# An antibody Fv against the Doc toxin

This site on the bacterial toxin Doc (death on curing protein) posed a problem of mixed chemistry. Its helices carried carboxylates among hydrophobic side chains, while a neighbouring strand carried basic ones. A binder had to cover the greasy surface and compensate any charge that it stripped of water.

Target sequence: MSGLFKIRYLSTAENDLDDIFDYILKDNPSAALSLLEKFDHSISQLALNPEIGVIPRDDRLKKLGYRMLIIDRYLVFYVVKTKTIQFRRVIHGARKYSFLL

Starting Fv: VH: EVQLVQSGAEVKKPGSSVKVSCKASGGSLNNYGVSWVRQAPGQGLEWMGAIFIKPGAANYAQKFQGRVTITADESTSTAYMELSSLRSEDTAVYYCARQRNVFFTLDYWGQGTLVTVSS VL: NFMLTQPHSVSESPGKTVTISCTRSSGKIRRGSLQWYQQRPGSAPTTVIYELLRRLSGVPDRFSGSIDSSSNSASLTISGLKTEDEADYYCQSADRNSQYAVFGGGTKLTVL

Modelled complex:
């Protein structure tokens, strides 16, 4: 899996990120910016090596080709397409997520 | 601390090509990219394109697509930018900058290479 | 396909504080890579701030970055202004899909 992958966000993933950052930004702008830096760093590593995320234990998600990356307390769900990483959801790690996917 | 050292100034005729080099010293570029940015006299900074040294994937600004080629030599930690079909409007200082990630975060800059295109 | 808008020039006296703005025309600024570069006359740019608020090693702590989501803008603040801070300052962001970078038009800082 060599080469640089393009980054794509589904609208659900965009909305998840917006909700997370807007929530934190209200109370702690420095923490929100730090989290964004962690996301950008981890997503950049994925673009170079898309298989570093773990495969979810849920059988349906596994069959759908989902991978999961843990960033801080958040789970980032993505699938690998031809030369593209497609982000599907970003969910807080304490939430049940199977019905959200 | 990495230093980026670019090749020397060039004077070119319209219609010719120029190839500028950018060599890293004090560190490797293997886990980094290199962006190329130009600045015409009295003007601002203009992004031209970038390459990640490993695996050698390049992206180009639409304005330069078809005229610019960006390459790299992993073994020498050197990136290259070649601009063809030169015009007087291409007179500028050409900079390379080390790119930390795929989102064009530039941390260290080369000294610049003046390319003058005149008849 | 977005633009970054900066004031053309700002000026302030030594010892004072100046703030340079950078407004993104579309797409949320807090979701983009954001850098600030300093370019002294006749010199190459140097990175001052990267990834919104991180100072590059060796940059004095009187340089700081911030964002304002309501105006979709970022700011570079320089406190304790020195004559050597007189330079052009550029903000830069990127397409979130990793396709291209965009520079602001630059701001000339004059220290009087």
């Amino acid at each position: 899996m060599s080469g640089l992958f393009k980054i794509r966000y589904l609208s659900t993933a965009e909305n998840d990120l917006d909700d997370i950052f807007d929530y934190i930004l209200k109370d702690n702008p420095s923490a929100a910016l730090s989290l964004l830096e962690k996301f950008d760093h981890s997503i950049s590593q994925l673009a170079l090596n898309p298989e570093i995320g773990v495969i979810p234990r849920d059988d349906r998600l596994k069959k759908l080709g989902y991978r999961m990356l843990i960033i801080d307390r958040y789970l980032v769900f993505y699938v690998v397409k031809t030369k593209t990483i497609q982000f599907r959801r970003v969910i807080h790690g304490a939430r049940k997520y199977s019905f959200l996917l | 601390e990495v230093q980026l050292v670019q090749s020397g100034a060039e004077v070119k005729k319209p219609g010719s090509s120029v190839k500028v080099s950018c060599k890293a010293s004090g560190g490797s570029l293997n886990n980094y990219g290199v962006s190329w940015v130009r600045q015409a006299p009295g003007q601002g900074l203009e992004w031209m394109g970038a390459i990640f040294i490993k695996p050698g994937a390049a992206n180009y600004a639409q304005k330069f697509q078809g005229r610019v080629t960006i390459t790299a030599d992993e073994s020498t930690s050197t990136a290259y930018m070649e601009l063809s079909s030169l015009r007087s409007e291409d007179t500028a200082v050409y900079y390379c900058a080390r790119q930390r990630n795929v989102f064009f975060t530039l941390d260290y800059w080369g000294q610049g290479t003046l390319v003058t295109v005149s008849s | 396909n977005f633009m970054l808008t900066q004031p053309h020039s700002v000026s302030e006296s030594p010892g004072k504080t100046v703030t340079i703005s950078c407004t993104r025309s579309s797409g949320k600024i807090r979701r983009g890579s954001l850098q600030w570069y300093q370019q002294r006359p006749g010199s190459a740019p140097t990175t001052v701030i990267y990834e919104l608020l991180r100072r590059l090693s060796g940059v004095p702590d009187r340089f700081s970055g911030s964002i304002d989501s309501s105006s979709n803008s970022a700011s570079l603040t320089i406190s304790g202004l020195k004559t050597e801070d007189e330079a052009d300052y550029y903000c830069q962001s990127a397409d979130r899909n990793s396709q291209y970078a965009v520079f602001g038009g630059g701001t000339k800082l004059t220290v009087l």

The structures were modelled, and every effect on binding was a computational judgement of the predicted interface, with nothing measured. Numbering runs sequentially along each chain. Binder residues are marked heavy or light, and all others are Doc's. Each design was made from the best one so far, called the template.

## The light chain along the helices

Light Arg31→Lys changed a CDR-L1 residue that formed salt bridges with Doc's Glu14 and Asp18 and lay against Leu17. The predicted complex was about equally stable, and the template stood. Lysine kept only the Asp18 bridge, but the pose shifted, and new contacts elsewhere may have compensated.

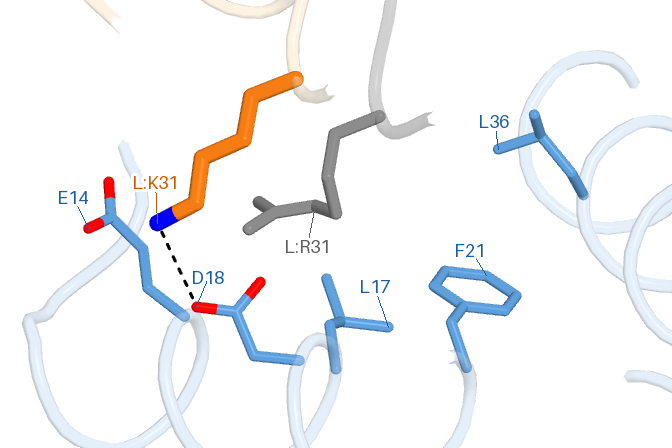
Light Arg31→Lys, with the old side chain gray, the new one orange, and Doc residues including Glu14, Leu17 and Asp18 blue. Each close-up shows one of several predicted models, with close polar atoms joined by dashes; the discussion ignores those that don't recur across predictions.

Light Leu53→Arg, in CDR-L2, replaced a leucine resting on Leu33. It yielded a binder predicted to grip Doc more firmly, which became the template. Arginine still covered Leu33, while hydrogen bonding to Ser34 and pairing with Glu37. Its aliphatic stem apparently did the leucine's job, leaving the guanidinium to reach polar neighbours.

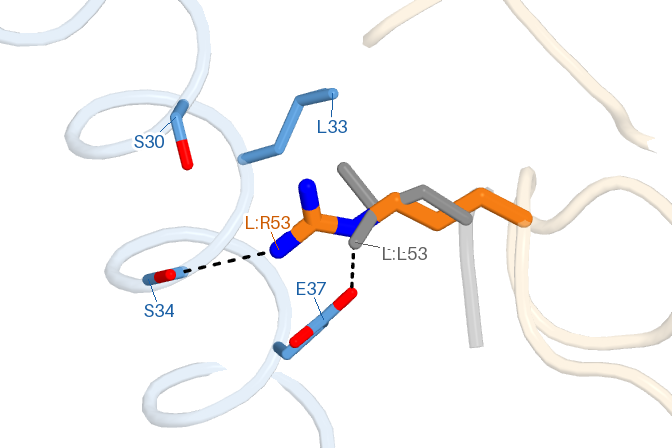
Light Leu53→Arg beside Doc's Ser30, Leu33, Ser34 and Glu37.

## Doc's N-terminal loop and strand

Heavy Phe52→Ile removed a CDR-H2 ring that touched Leu4 and Leu48. The modelled binder held on more loosely than the template, so phenylalanine stayed. Isoleucine reached only Leu4, suggesting that the broader ring covered this hydrophobic patch better.

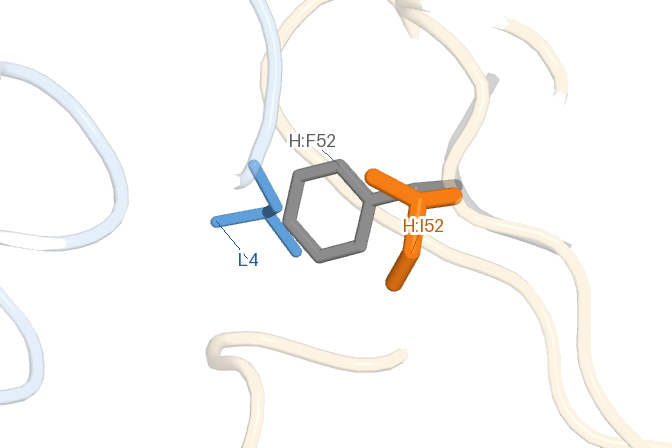
Heavy Phe52→Ile near Doc's Leu4, with the old binder laid onto the new pose.

Light Gln99→Asp altered a CDR-L3 residue lying against Lys6. The prediction was for more potent binding, and this design became the template. Aspartate formed salt bridges with Lys6 and Arg8, so charge complementarity with the basic strand was the likely reason.

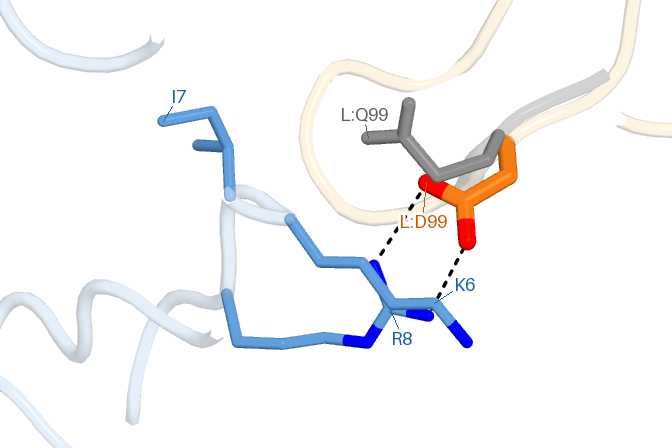
Light Gln99→Asp beside Doc's Lys6, Ile7 and Arg8.

## CDR-H3 and the light-chain loops

Heavy Val102→Ala trimmed a side chain that contacted Ser44. Computed binding was flat, and the template was kept. Alanine only grazed Leu4, Phe5, Ile7 and Ala47, which suggested that the valine's packing had contributed little.

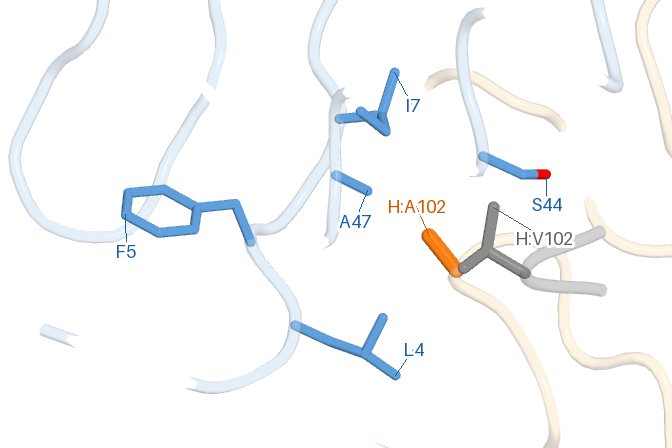
Heavy Val102→Ala among Doc's Leu4, Phe5, Ile7, Ser44 and Ala47.

Light Arg31→His replaced an arginine that now bridged Glu14 and Asp18 and hydrogen bonded to Asn15. The variant was predicted to be a roughly equivalent binder and was not adopted. Histidine lay against both acids and hydrogen bonded to Asp18. As with lysine, a polar link to Asp18 seemed sufficient.

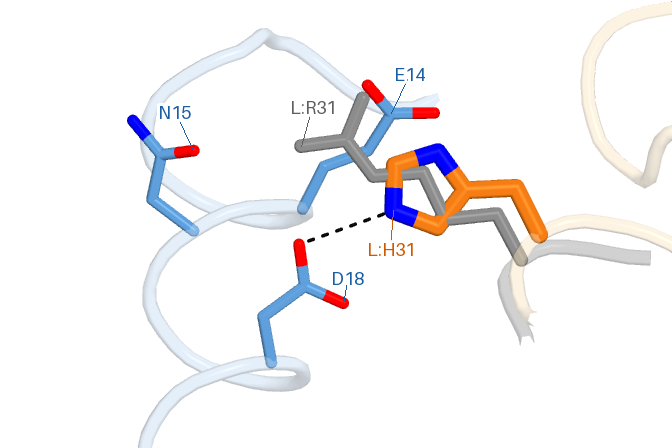
Light Arg31→His beside Doc's Glu14, Asn15 and Asp18.

Heavy Ala57→Ser, heavy Val102→Leu and light Ser98→Leu came together. The alanine had touched Leu4 and the valine Ser44, while the serine had only brushed Arg8. The modelled complex was less stable, and the design was dropped. Heavy Leu102 met Leu4 and Ala47, and light Leu98 met Ile7, but heavy Ser57 scarcely reached Gly3 and Leu4. A hydroxyl beside that leucine may have been costly, though no mutation was tested alone.

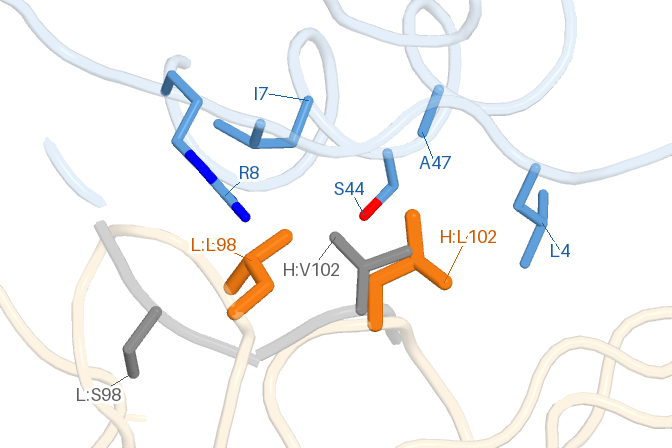
Heavy Val102→Leu and light Ser98→Leu with Doc's Leu4, Ile7, Arg8, Ser44 and Ala47.

Heavy Val102→Leu and light Ser98→Leu were then combined with light Arg54→Asn, which replaced a salt-bridge partner of Glu37. This yielded a firmer predicted grip, and all three mutations entered the template. Light Asn54 hydrogen bonded to Glu37, and light Ser69 gained a hydrogen bond to Asp22, yet neither leucine made substantial contact. The contrast with the previous design pointed to gaining light Asn54, keeping heavy Ala57, or both, but the contacts offered no clear explanation.

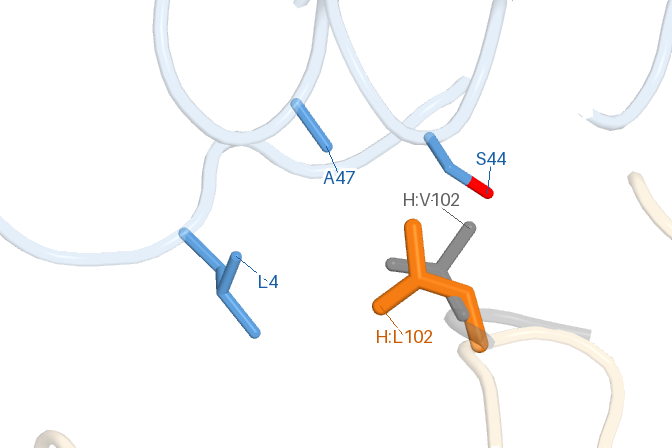
Heavy Val102→Leu near Doc's Leu4, Ser44 and Ala47.

## Around Asp18 and Tyr9 of Doc

Light Lys28→Arg exchanged a lysine that lay along Asp18 and paired with Asp22. The binder was predicted to hold on far more loosely, so lysine stayed. Arginine paired with Asp18 instead, and light Arg53 lost its links to Ser30, Ser34 and Glu37. Despite the conserved charge, the swap seemed to disturb how the light chain sat.

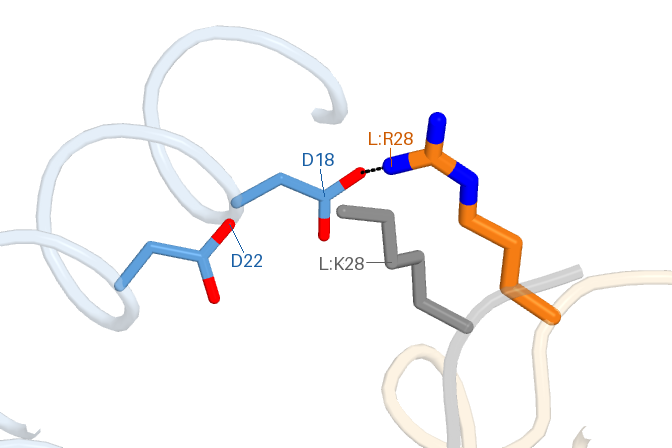
Light Lys28→Arg beside Doc's Asp18 and Asp22.

Light Asn97→Phe replaced an amide that nestled against Arg8 and Tyr9 and hydrogen bonded to the Tyr9 backbone. Predicted binding potency fell sharply, and the mutation was discarded. The ring found Tyr9, Glu14 and Leu17, but this packing probably could not repay the lost hydrogen bond.

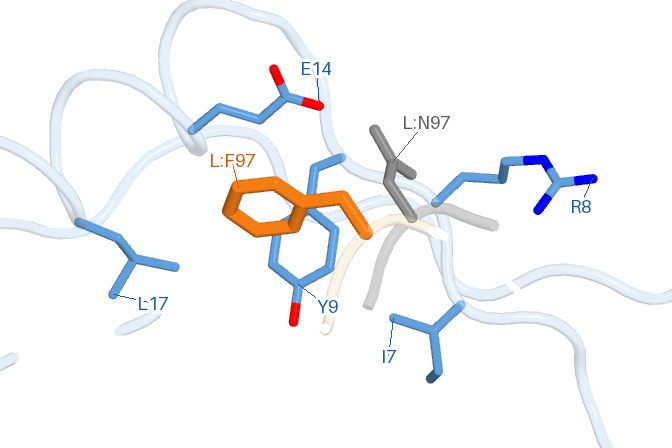
Light Asn97→Phe among Doc's Arg8, Tyr9, Glu14 and Leu17.

Light Lys28→Ser shortened the side chain running past Asp18 to Asp22. Computed binding was down, leaving the template unchanged. Serine hardly reached Asp18, and light Arg53 again lost Ser34 and Glu37. Both replacements thus suggested that lysine's pairing with Asp22 helped seat the chain.

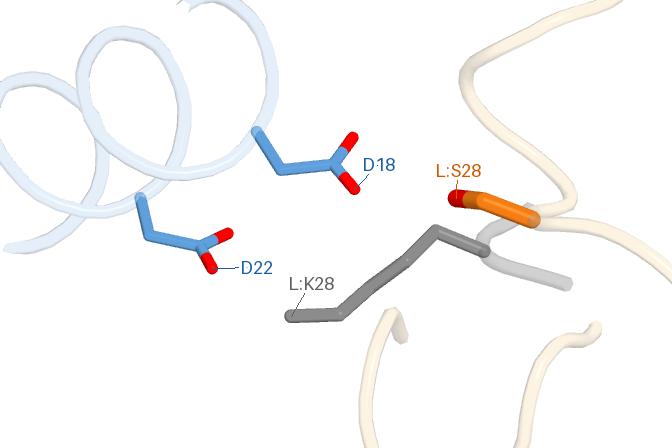
Light Lys28→Ser beside Doc's Asp18 and Asp22.

## Around Glu37 and Asp40 of Doc

Light Arg53→Leu restored the starting residue where arginine had engaged Ser30, Leu33, Ser34 and Glu37. Set against the template, this was a far weaker predicted binder, and arginine was retained. Leucine kept only Leu33, and the pose shifted, reinforcing the inference that arginine's polar contacts anchored this loop.

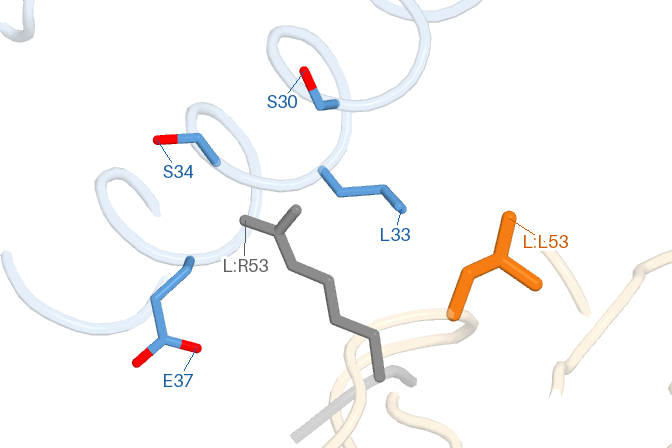
Light Arg53→Leu beside Doc's Ser30, Leu33, Ser34 and Glu37.

Light Arg96→Lys changed a residue that leaned on Tyr9 and paired with Asp40. The modelled complex was less stable, so the template stood. Lysine kept Tyr9 but turned to Glu14. Which acid was engaged appeared to matter more than simply having a salt bridge.

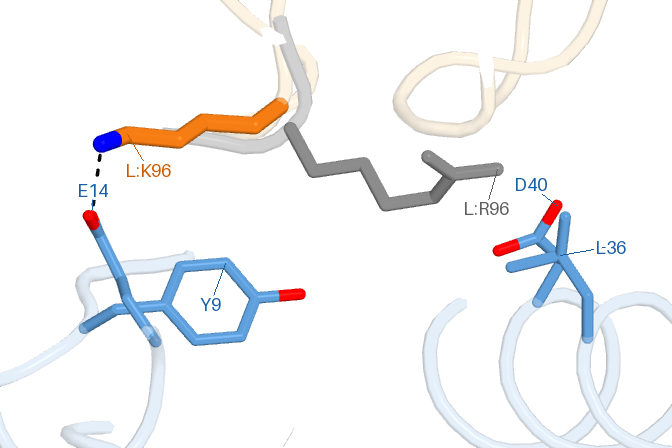
Light Arg96→Lys among Doc's Tyr9, Glu14, Leu36 and Asp40.

## Doc's Phe21, Tyr9 and Ile43

Light Arg30→Asn replaced an arginine that stretched over Leu17 and Phe21 and paired with Asp18. The resulting binder was expected to grip less firmly and was set aside. Asparagine touched Phe21 and hydrogen bonded to Asp18, but lacked the charge and the reach to Leu17, either of which could explain the loss.

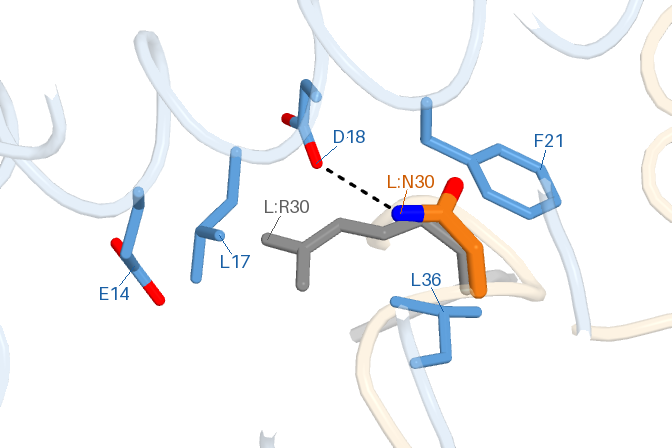
Light Arg30→Asn near Doc's Leu17, Asp18 and Phe21.

Light Asn97→Leu put a similarly sized hydrocarbon in place of the amide that touched Arg8 and bonded to the Tyr9 backbone. The predicted hold was looser, and asparagine stayed. Leucine contacted Tyr9 and made a main-chain hydrogen bond with Ile7. Like phenylalanine, it lacked a polar side chain for the Tyr9 backbone, the likely shared defect.

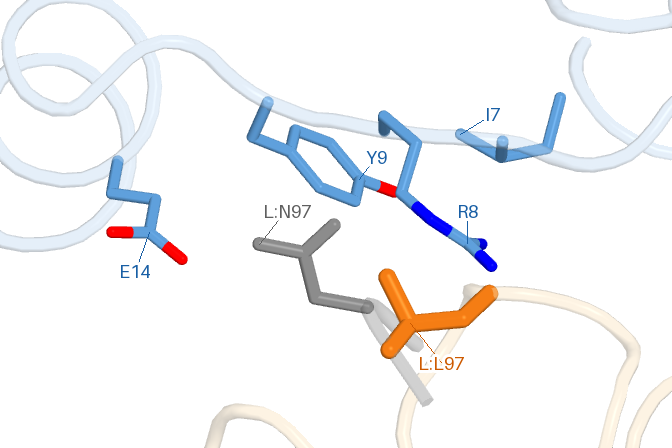
Light Asn97→Leu beside Doc's Ile7, Arg8 and Tyr9.

Heavy Phe103→Lys replaced a CDR-H3 ring lying on Asp40 and Ile43. The binder was predicted to be far less potent at binding, and the mutation was not kept. Lysine formed a salt bridge with Asp40 but gave up Ile43. Another ion pair to an acid already served by light Arg96 was probably poor compensation for hydrophobic packing.

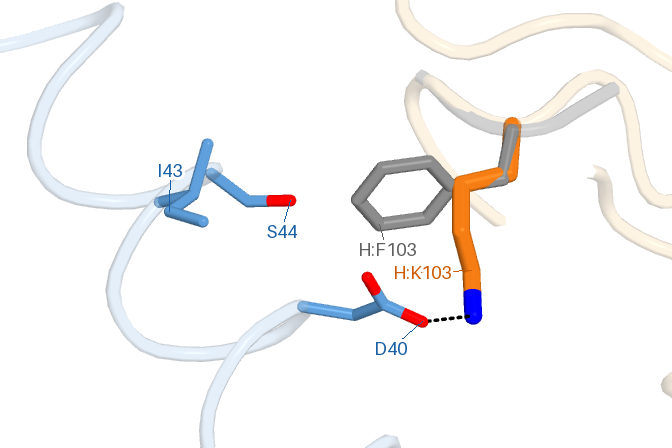
Heavy Phe103→Lys beside Doc's Asp40, Ile43 and Ser44.

## The whole interface

The best design carried heavy Val102→Leu with light Leu53→Arg, Arg54→Asn, Ser98→Leu and Gln99→Asp. It was predicted to bind far better than the starting Fv, through a confidently modelled interface.

Final Fv: VH: EVQLVQSGAEVKKPGSSVKVSCKASGGSLNNYGVSWVRQAPGQGLEWMGAIFIKPGAANYAQKFQGRVTITADESTSTAYMELSSLRSEDTAVYYCARQRNLFFTLDYWGQGTLVTVSS VL: NFMLTQPHSVSESPGKTVTISCTRSSGKIRRGSLQWYQQRPGSAPTTVIYELRNRLSGVPDRFSGSIDSSSNSASLTISGLKTEDEADYYCQSADRNLDYAVFGGGTKLTVL

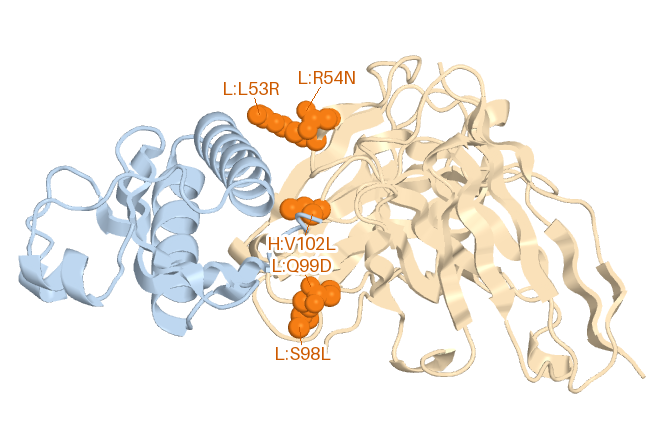
The final complex, with Doc pale blue, the binder pale orange and side chains differing from the start as orange spheres.

The predictions favored particular cations facing Doc's acidic helices: light Lys28 for Asp22, light Arg30 for Asp18, light Arg53 for Glu37 and the nearby serines, and light Arg96 for Asp40. Along the strand they favored an acid at light 99 for Lys6 and Arg8, and an amide at light 97 for the Tyr9 backbone. Aromatic rings at heavy 52 and 103 were preferred over the alternatives tried, covering Leu4 and Ile43 respectively.

Light 31 and heavy 102 appeared tolerant. The changes to avoid, by these predictions, were hydrophobic residues at light 53 or 97, short neutral ones at light 28 or 30, a charge in place of heavy Phe103, and lysine–arginine swaps at light 28 or 96, where the same charge found a different partner.